# Antibody substitutions at the surface of a FeoA-like domain

Target, the ferrous iron transporter FeoA-like domain-containing protein from Bacillales: MASTSCSLLRLQPGSTGSIHRIEGMNPILRRRLADLGVSEGVMIRLKGKGPFLGPITLECNGQLFAIRRKEASMIEVNVS

Starting antibody Fv: VH: EVQLVQSGAEVKKPGASVKVSCKASGYTSSASVVYWVRQAPGQGLEWIGEILVSTGDTNFNEKFKSRATLTVDTSTSTAYLELSSLRSEDTAVYYCARTYEKDYWGQGTLVTVSS VL: DIQMTQSPSSLSASVGDRVTITCKASQNIYNYLAWFQQKPGKAPKGLIYSASKLASGVPSRFSGSGSGTDFTLTISSLQPEDFATYYCQQDYGGDATFGQGTKVEIK

Structure prediction before any mutation:
């Protein structure tokens, strides 16, 4: 059984992945994401990518939120 | 419809600081990113950095990281770029930009640094 | 950091010509590539995002292609209003690096 991981930025809008790890993120933002239920092993959906440096819209545990491409790049997801 | 209006032209001496404002009118999303770009005379575009409106979190071009500050005042829908320790090579037109369904740009602010 | 290199630096063309501008990234940026148009004295305007997606209101004579490190902007039939400077920009690495620009001039 082979599993792969990639940056959250590699997902297509509408697809999901399970969070493999979050690395390099500002501790305050990391804690806020954890409060939203965003942690390793949790399913996350990429809802949309804004054009021209627009924000990345995510859904986790039924909650919608936005982050920048920099933060999205710090979230690694498992792709099955 | 979104419009971004920037503060007026500035003339500064080397070593000073400048603060450029960028006020949004029309509806805007709290999930938006405001980013800043400059253009020296006769030169190309240079990305300075960006700020996420909802959190105030910033990200900078390493070239500017030690001298640039980005802030947002949500009560007035105004973003600010402050650049310190100015040098003559900082002479440029400074643009703010905001993205929703398309890119929206301010009109530019000329900052001239001369002794 | 990710460096973006455009070619050519400038070109001269006539109305009706097909114009091709290229952009190379110093590392894989997948499809995180945008193209901007800028006319003298004006702010830039987004044309293409995600390498090939046309921004709202942009004429269909503009198209983008490529992925990875090599990208192309094509203007299929140059119009008088297309004389401008064009910039590519990567938005993959968290820093948003522009190419140096390509000036398109009327012949």
């Amino acid at each position: 059984m082979a599993s792969t991981s990639c940056s959250l930025l590699r997902l297509q809008p509408g697809s999901t992945g399970s969070i493999h790890r979050i690395e390099g993120m500002n501790p305050i933002l990391r804690r806020r994401l954890a409060d939203l239920g965003v942690s390793e092993g949790v399913m996350i959906r990429l809802k949309g990518k804004g054009p021209f440096l627009g924000p990345i819209t995510l859904e986790c545990n039924g909650q919608l939120f936005a982050i920048r491409r920099k933060e999205a790049s710090m979230i690694e997801v498992n792709v099955s | 419809e979104v419009q971004l209006v920037q503060s007026g032209a500035e003339v500064k001496k080397p070593g000073a600081s400048v603060k450029v404002s960028c006020k949004a009118s029309g509806y805007t999303s709290s999930a938006s990113v405001v980013y800043w770009v400059r253009q020296a005379p006769g030169q190309g575009l240079e990305w300075i950095g960006e700020i996420l409106v909802s959190t105030g979190d910033t990200n900078f071009n390493e070239k500017f990281k030690s001298r640039a500050t980005l802030t947002v005042d949500t009560s007035t829908s105004t973003a600010y770029l402050e650049l310190s320790s100015l040098r003559s090579e900082d002479t440029a037109v400074y643009y703010c930009a905001r993205t929703y369904e398309k890119d929206y740009w301010g009109q530019g602010t000329l900052v001239t640094v001369s002794s | 950091d990710i460096q973006m290199t455009q070619s050519p630096s400038s070109l001269s063309a006539s109305v009706g010509d097909r114009v091709t501008i290229t952009c190379k990234a110093s590392q894989n940026i997948y499809n995180y590539l945008a193209w901007f148009q800028q006319k003298p004295g004006k702010a830039p305007k987004g044309l293409i995002y995600s390498a090939s997606k046309l921004a709202s209101g942009v004429p269909s004579r503009f198209s983008g292609s490529g992925s990875g490190t090599d990208f192309t902007l094509t203007i299929s039939s140059l119009q008088p209003e297309d004389f401008a400077t064009y910039y590519c920009q990567q938005d993959y690495g968290g820093d948003a690096t522009f190419g140096q620009g390509t000036k398109v001039e009327i012949k």

The site spans a loop (Pro51, Phe52, Leu53), strand residues such as Leu64 to Ile67, and the basic side chains Arg10, Arg32, Arg68, Arg69 and Lys70. Target residues carry no prefix, while H: and L: mark the antibody's heavy and light chains, each numbered sequentially.

All structures are predictions, and every binding outcome is computed from them rather than measured. Each trial modifies the incumbent, the best design so far, and is compared with it.

## Trial 1

H:Asp57→Arg and H:Asn59→Trp, both in CDR-H2, weaken the modelled interaction. The aspartate's salt bridge and backbone hydrogen bond to Arg68 disappear, and the arginine sits near Arg32, where repulsion is likely. The tryptophan rests on Arg68 instead of Lys70. A new H:Glu50–Arg68 salt bridge apparently cannot compensate.

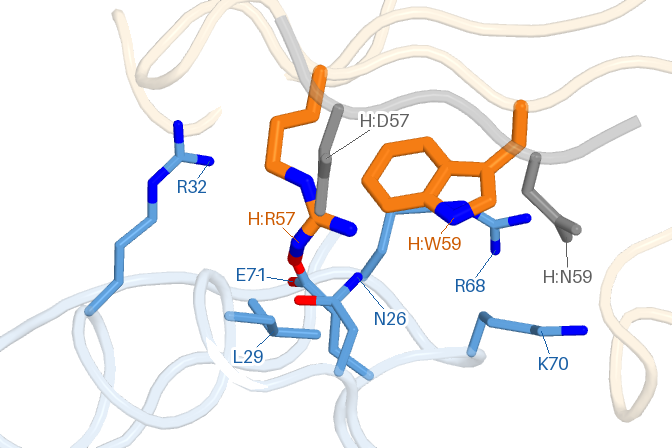
H:Asp57→Arg and H:Asn59→Trp near Arg32, Arg68 and Lys70, with old side chains gray, new ones orange and target residues blue. Throughout, dashed lines are the polar contacts of just the one model drawn; the text follows the consensus of the predictions, so the two can differ.

## Trial 2

H:Thr58→Ile, H:Tyr100→Asp and H:Glu101→Lys are predicted to be neutral together, so the incumbent stays. H:58 bonds to Arg68 through its backbone, which isoleucine preserves, and the two CDR-H3 positions only graze Pro51 before and after. Elsewhere, gains at Arg32 may offset loop contacts lost by H:Thr99.

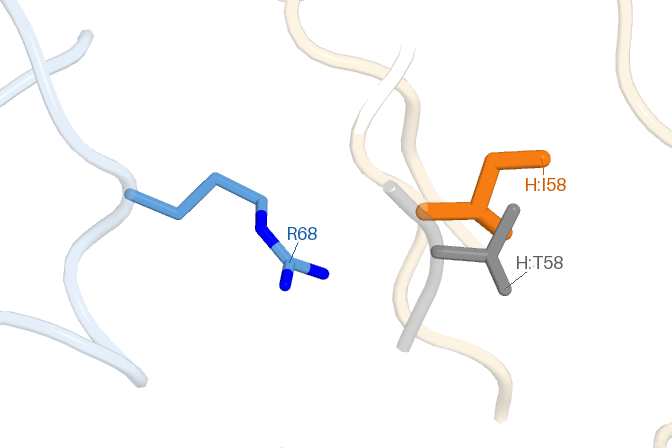
H:Thr58→Ile beside Arg68.

## Trial 3

With H:Val33→Tyr, L:Tyr49→Phe and L:Gly94→Asn, the design comes out far behind in the prediction. Originally the valine lies against Pro55, the framework tyrosine covers Pro51 and Phe52, and the glycine skims Lys70. Added bulk could crowd the interface, but no reliable pose emerges to test that idea.

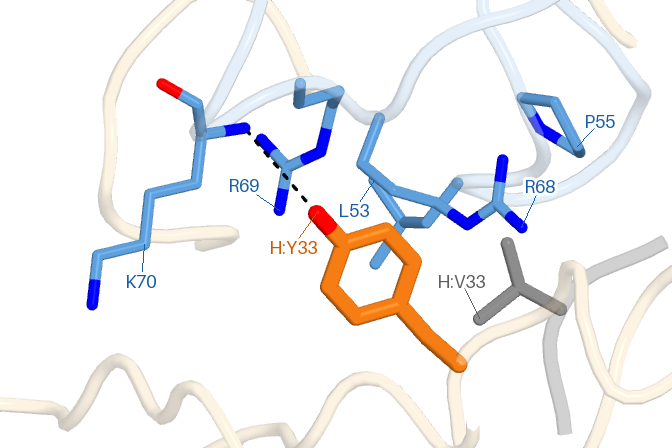
H:Val33→Tyr with Leu53, Pro55 and Arg68.

## Trial 4

H:Asp57→Glu with L:Gly94→Asp is expected to reduce affinity. Glutamate keeps the charge but loses the salt bridge and hydrogen bond to Arg68, while remaining near the acidic Glu71. The light-chain aspartate stays marginal to Lys70. Side-chain length, as well as charge, seems to matter at H:57.

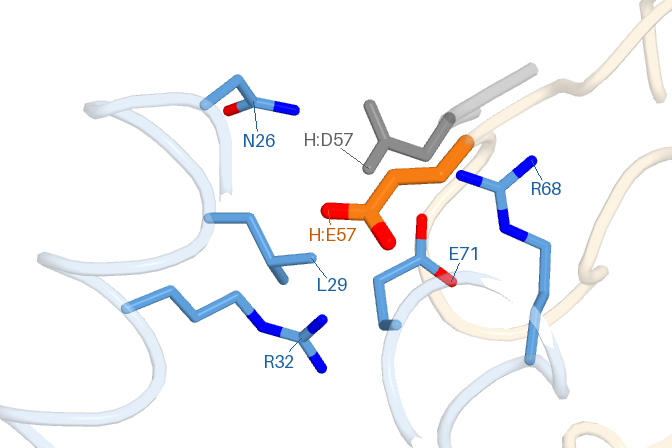
H:Asp57→Glu among Arg32, Arg68 and Glu71.

## Trial 5

The combination H:Tyr35→Phe, H:Leu52→Ile and L:Tyr32→Ser is predicted to be deleterious. The phenylalanine still meets Leu53, and the isoleucine adds Ile67 to the Arg68 contact. Serine, however, replaces none of the tyrosine's packing on Leu9, Lys49 and Arg69 or its hydrogen bonds to Leu9 and Lys49, which is the likeliest cost.

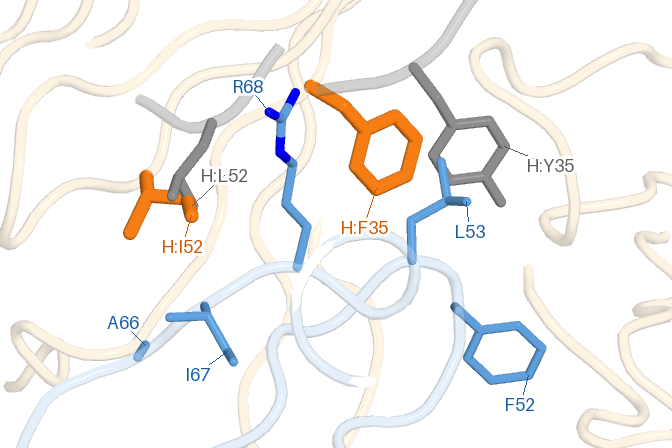
H:Leu52→Ile and H:Tyr35→Phe with Leu53, Ile67 and Arg68.

## Trial 6

After H:Thr99→Tyr and L:Tyr30→Trp, the modelled interaction gets weaker. Threonine fits against Pro51, Phe52 and Gly54 and hydrogen-bonds to the Phe52 backbone, whereas tyrosine lies on Phe52 and Leu53 without that bond. Either ring at L:30 contacts Arg10. Neighboring contacts also shift, suggesting that the larger H:99 side chain disturbs the fit.

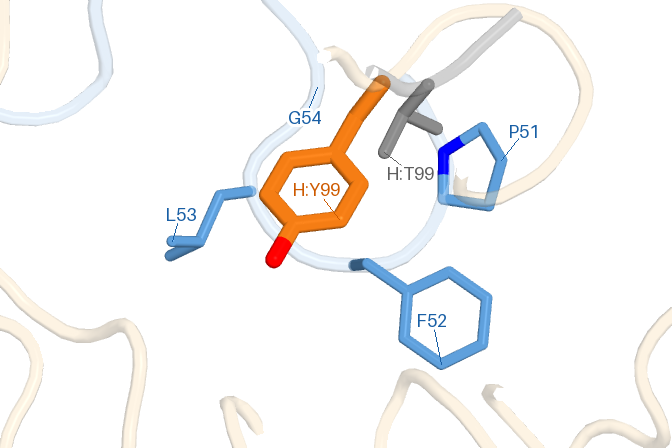
H:Thr99→Tyr at the loop from Pro51 to Gly54.

## Trial 7

H:Leu52→Lys and H:Thr58→Glu are expected to reduce affinity sharply. Both original residues engage Arg68, the leucine by packing and the threonine through its backbone. A lysine beside that arginine is plausibly repulsive, although the variant cannot be placed with confidence and the cause remains uncertain.

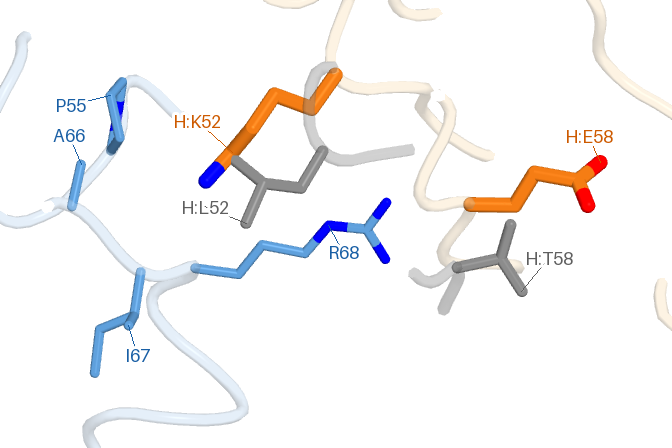
H:Leu52→Lys and H:Thr58→Glu near Ala66, Ile67 and Arg68.

## Trial 8

The prediction puts H:Tyr35→Met, H:Asn59→Gln and L:Tyr30→Ser far behind the incumbent. The replaced residues contact Leu53, Lys70 and Arg10, respectively. Removing aromatic surface from both chains may be costly, but without a dependable pose the effects cannot be separated.

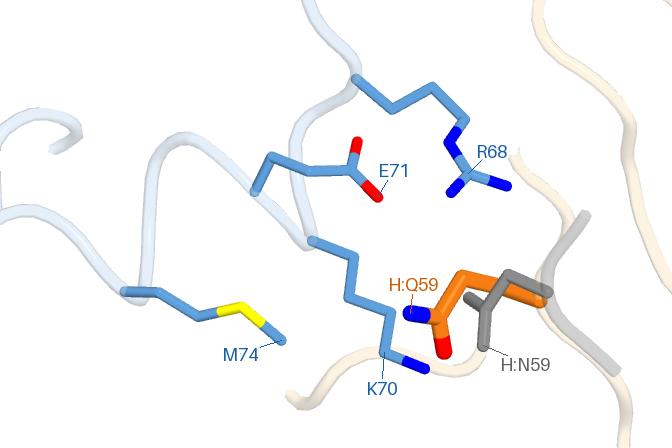
H:Asn59→Gln laid onto the incumbent's pose, near Arg68, Lys70 and Glu71.

## Trial 9

H:Ser32→Asn and L:Tyr92→His together are predicted to be deleterious. The asparagine, like the serine, remains peripheral, brushing Pro55 and now Ala66. The smaller, more polar histidine gives up the tyrosine's contact with Leu9, a hydrophobic loss that may explain the result.

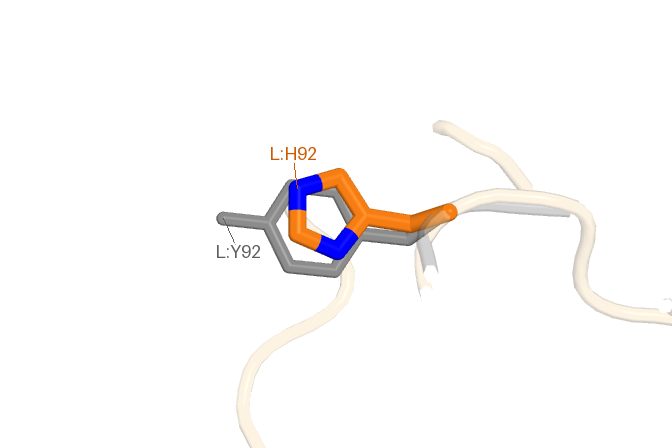
L:Tyr92→His, with the old binder laid onto the new pose and no target residue close enough to draw.

## Trial 10

H:Thr55→Met and L:Ala34→Asn strengthen the modelled interaction, and the variant becomes the incumbent. Methionine just reaches Arg32 and Ala66, where threonine has no steady contact. Asparagine sits against Phe52, as alanine does. The longer side chains may fill space better, though these small contact changes do not clearly explain the gain.

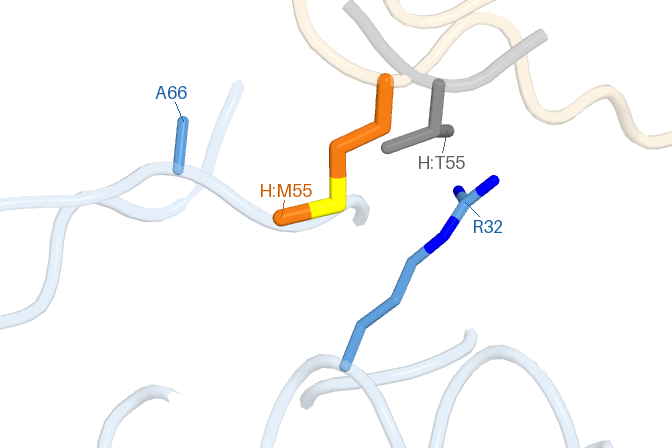
H:Thr55→Met with Arg32 and Ala66.

## Trial 11

Pairing H:Asp103→Leu with the reversion L:Asn34→Ala is expected to reduce affinity. Both positions keep touching Phe52. Elsewhere, H:Asp57 loses its packing on Leu29 and Arg68, and L:Asp91 its backbone hydrogen bond to Arg69. The cost may therefore be indirect, and neither substitution is isolated.

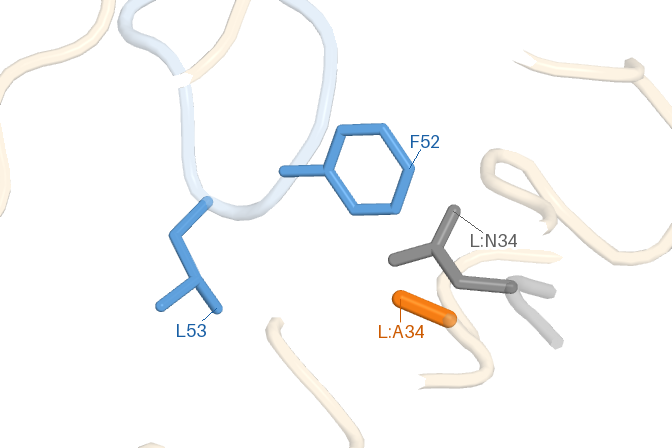
L:Asn34→Ala beside Phe52 and Leu53.

## Trial 12

The modelled interaction gets weaker with H:Leu52→Gln and H:Met55→Gln. H:Gln55 gains packing and a hydrogen bond at Arg32, but H:Gln52 retains only Arg68 from the leucine's patch of Ala66, Ile67 and Arg68. The H:Asp57–Arg68 salt bridge also goes. That patch appears to prefer a nonpolar partner.

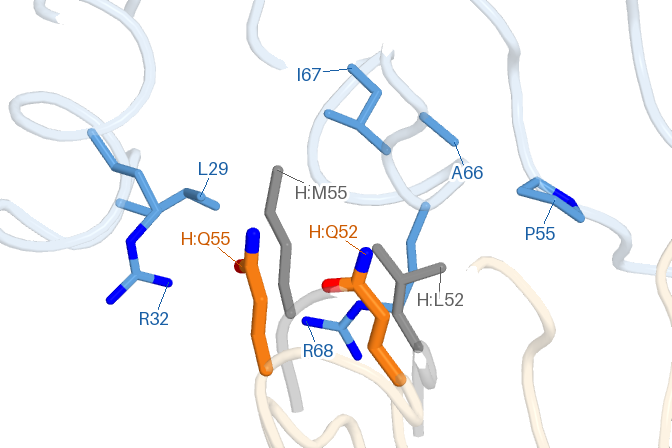
H:Leu52→Gln and H:Met55→Gln with Arg32, Ala66, Ile67 and Arg68.

## Trial 13

H:Val33→Leu, H:Asp103→Leu and L:Gly93→Lys come out ahead in the prediction, and all are carried forward. H:33 moves its contact from Pro55 to Arg68, and L:93 exchanges a backbone hydrogen bond with Lys70 for packing on Ser73. H:Leu103 offers Phe52 a nonpolar neighbor, but it also appears in trial 11, so its effect is unresolved. Framework H:Trp47 now meets Leu53, while H:Asp57 switches its salt bridge from Arg68 to Arg32 and leaves Glu71.

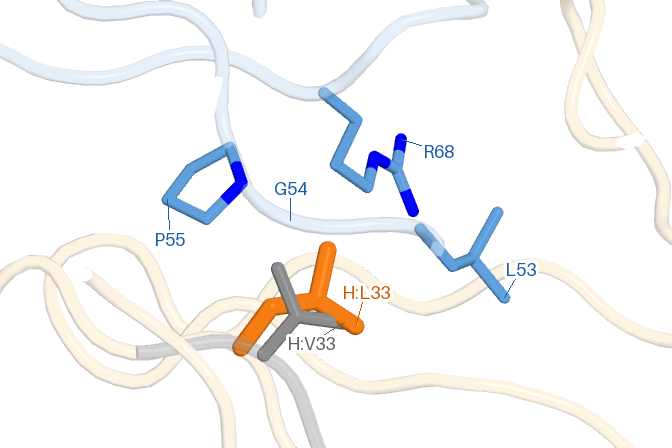
H:Val33→Leu with Leu53, Pro55 and Arg68.

## Trial 14

H:Leu103→Arg with L:Tyr92→Phe is predicted to be strongly deleterious. Arginine still contacts Phe52 and even hydrogen-bonds to its backbone, and phenylalanine preserves the Leu9 contact. The contacts alone do not account for the drop, although burying a bulky positive side chain beside Phe52 could.

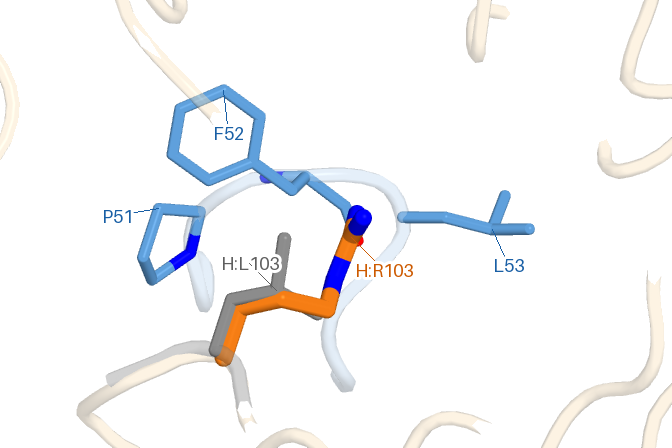
H:Leu103→Arg beside Pro51, Phe52 and Leu53.

## Trial 15

H:Ala31→Phe and L:Tyr32→Asp are expected to enhance affinity, and both are kept. Alanine only skims Pro55 and Ala66, whereas phenylalanine spreads over Thr57, Leu64, Phe65 and Ala66. The aspartate trades the tyrosine's contacts, including those to Leu9 and Lys49, for salt bridges with Arg10 and Arg69, compensation that serine lacks in trial 5. Together these gains appear to outweigh the additional loss of the H:Tyr100–Pro55 and L:Tyr92–Leu9 contacts.

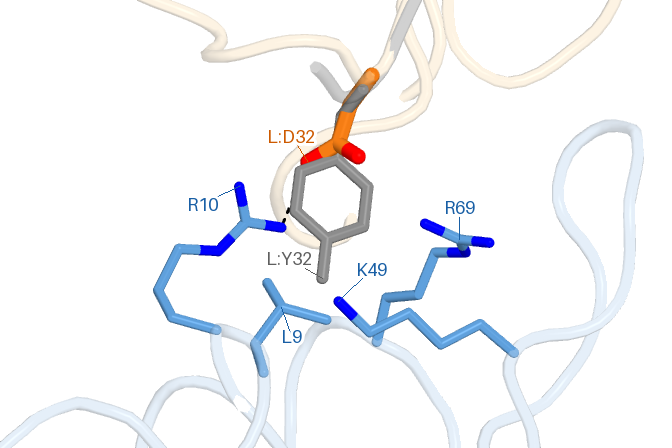
L:Tyr32→Asp among Leu9, Arg10, Lys49 and Arg69.

## What the predictions favor

The best design comes from trial 15. It has a confidently modelled interface and stands far ahead of the start in the prediction, carrying H:Phe31, H:Leu33, H:Met55, H:Leu103, L:Asp32, L:Asn34 and L:Lys93.

Final sequence: VH: EVQLVQSGAEVKKPGASVKVSCKASGYTSSFSLVYWVRQAPGQGLEWIGEILVSMGDTNFNEKFKSRATLTVDTSTSTAYLELSSLRSEDTAVYYCARTYEKLYWGQGTLVTVSS VL: DIQMTQSPSSLSASVGDRVTITCKASQNIYNDLNWFQQKPGKAPKGLIYSASKLASGVPSRFSGSGSGTDFTLTISSLQPEDFATYYCQQDYKGDATFGQGTKVEIK

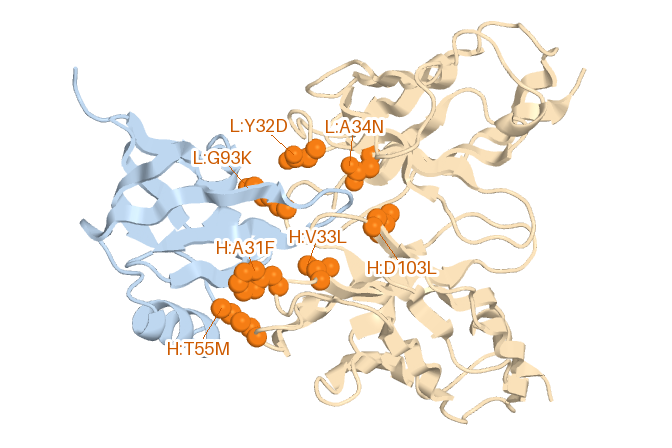
The final complex, with the target pale blue, the binder pale orange and side chains that differ from the start as orange spheres.

The predictions favor close, largely nonpolar packing around the target's loop. Phe52 is enclosed by H:Leu103, L:Asn34, L:Phe36, L:Tyr49 and L:Ala55, while Leu53 meets H:Tyr35, H:Trp47, L:Asp91 and L:Ala96. A small H:Thr99 suits the loop's edge. Along the strands, the favored design places an aromatic ring at H:31 and leucine at H:52, with H:Met55 nearby.

The target's arginines appear to want well-placed acids: H:Asp57, which again pairs with Arg68 in the final model, L:Asp32 for Arg10 and Arg69, and L:Asp91 for Arg69.

Variants fare worse in the predictions with arginine at H:57 or H:103, glutamate at H:57, lysine or glutamine at H:52, or tyrosine at H:33 or H:99. The same holds when a contacting tyrosine is shortened with nothing gained in return. Because every trial combines substitutions, these preferences remain inferences.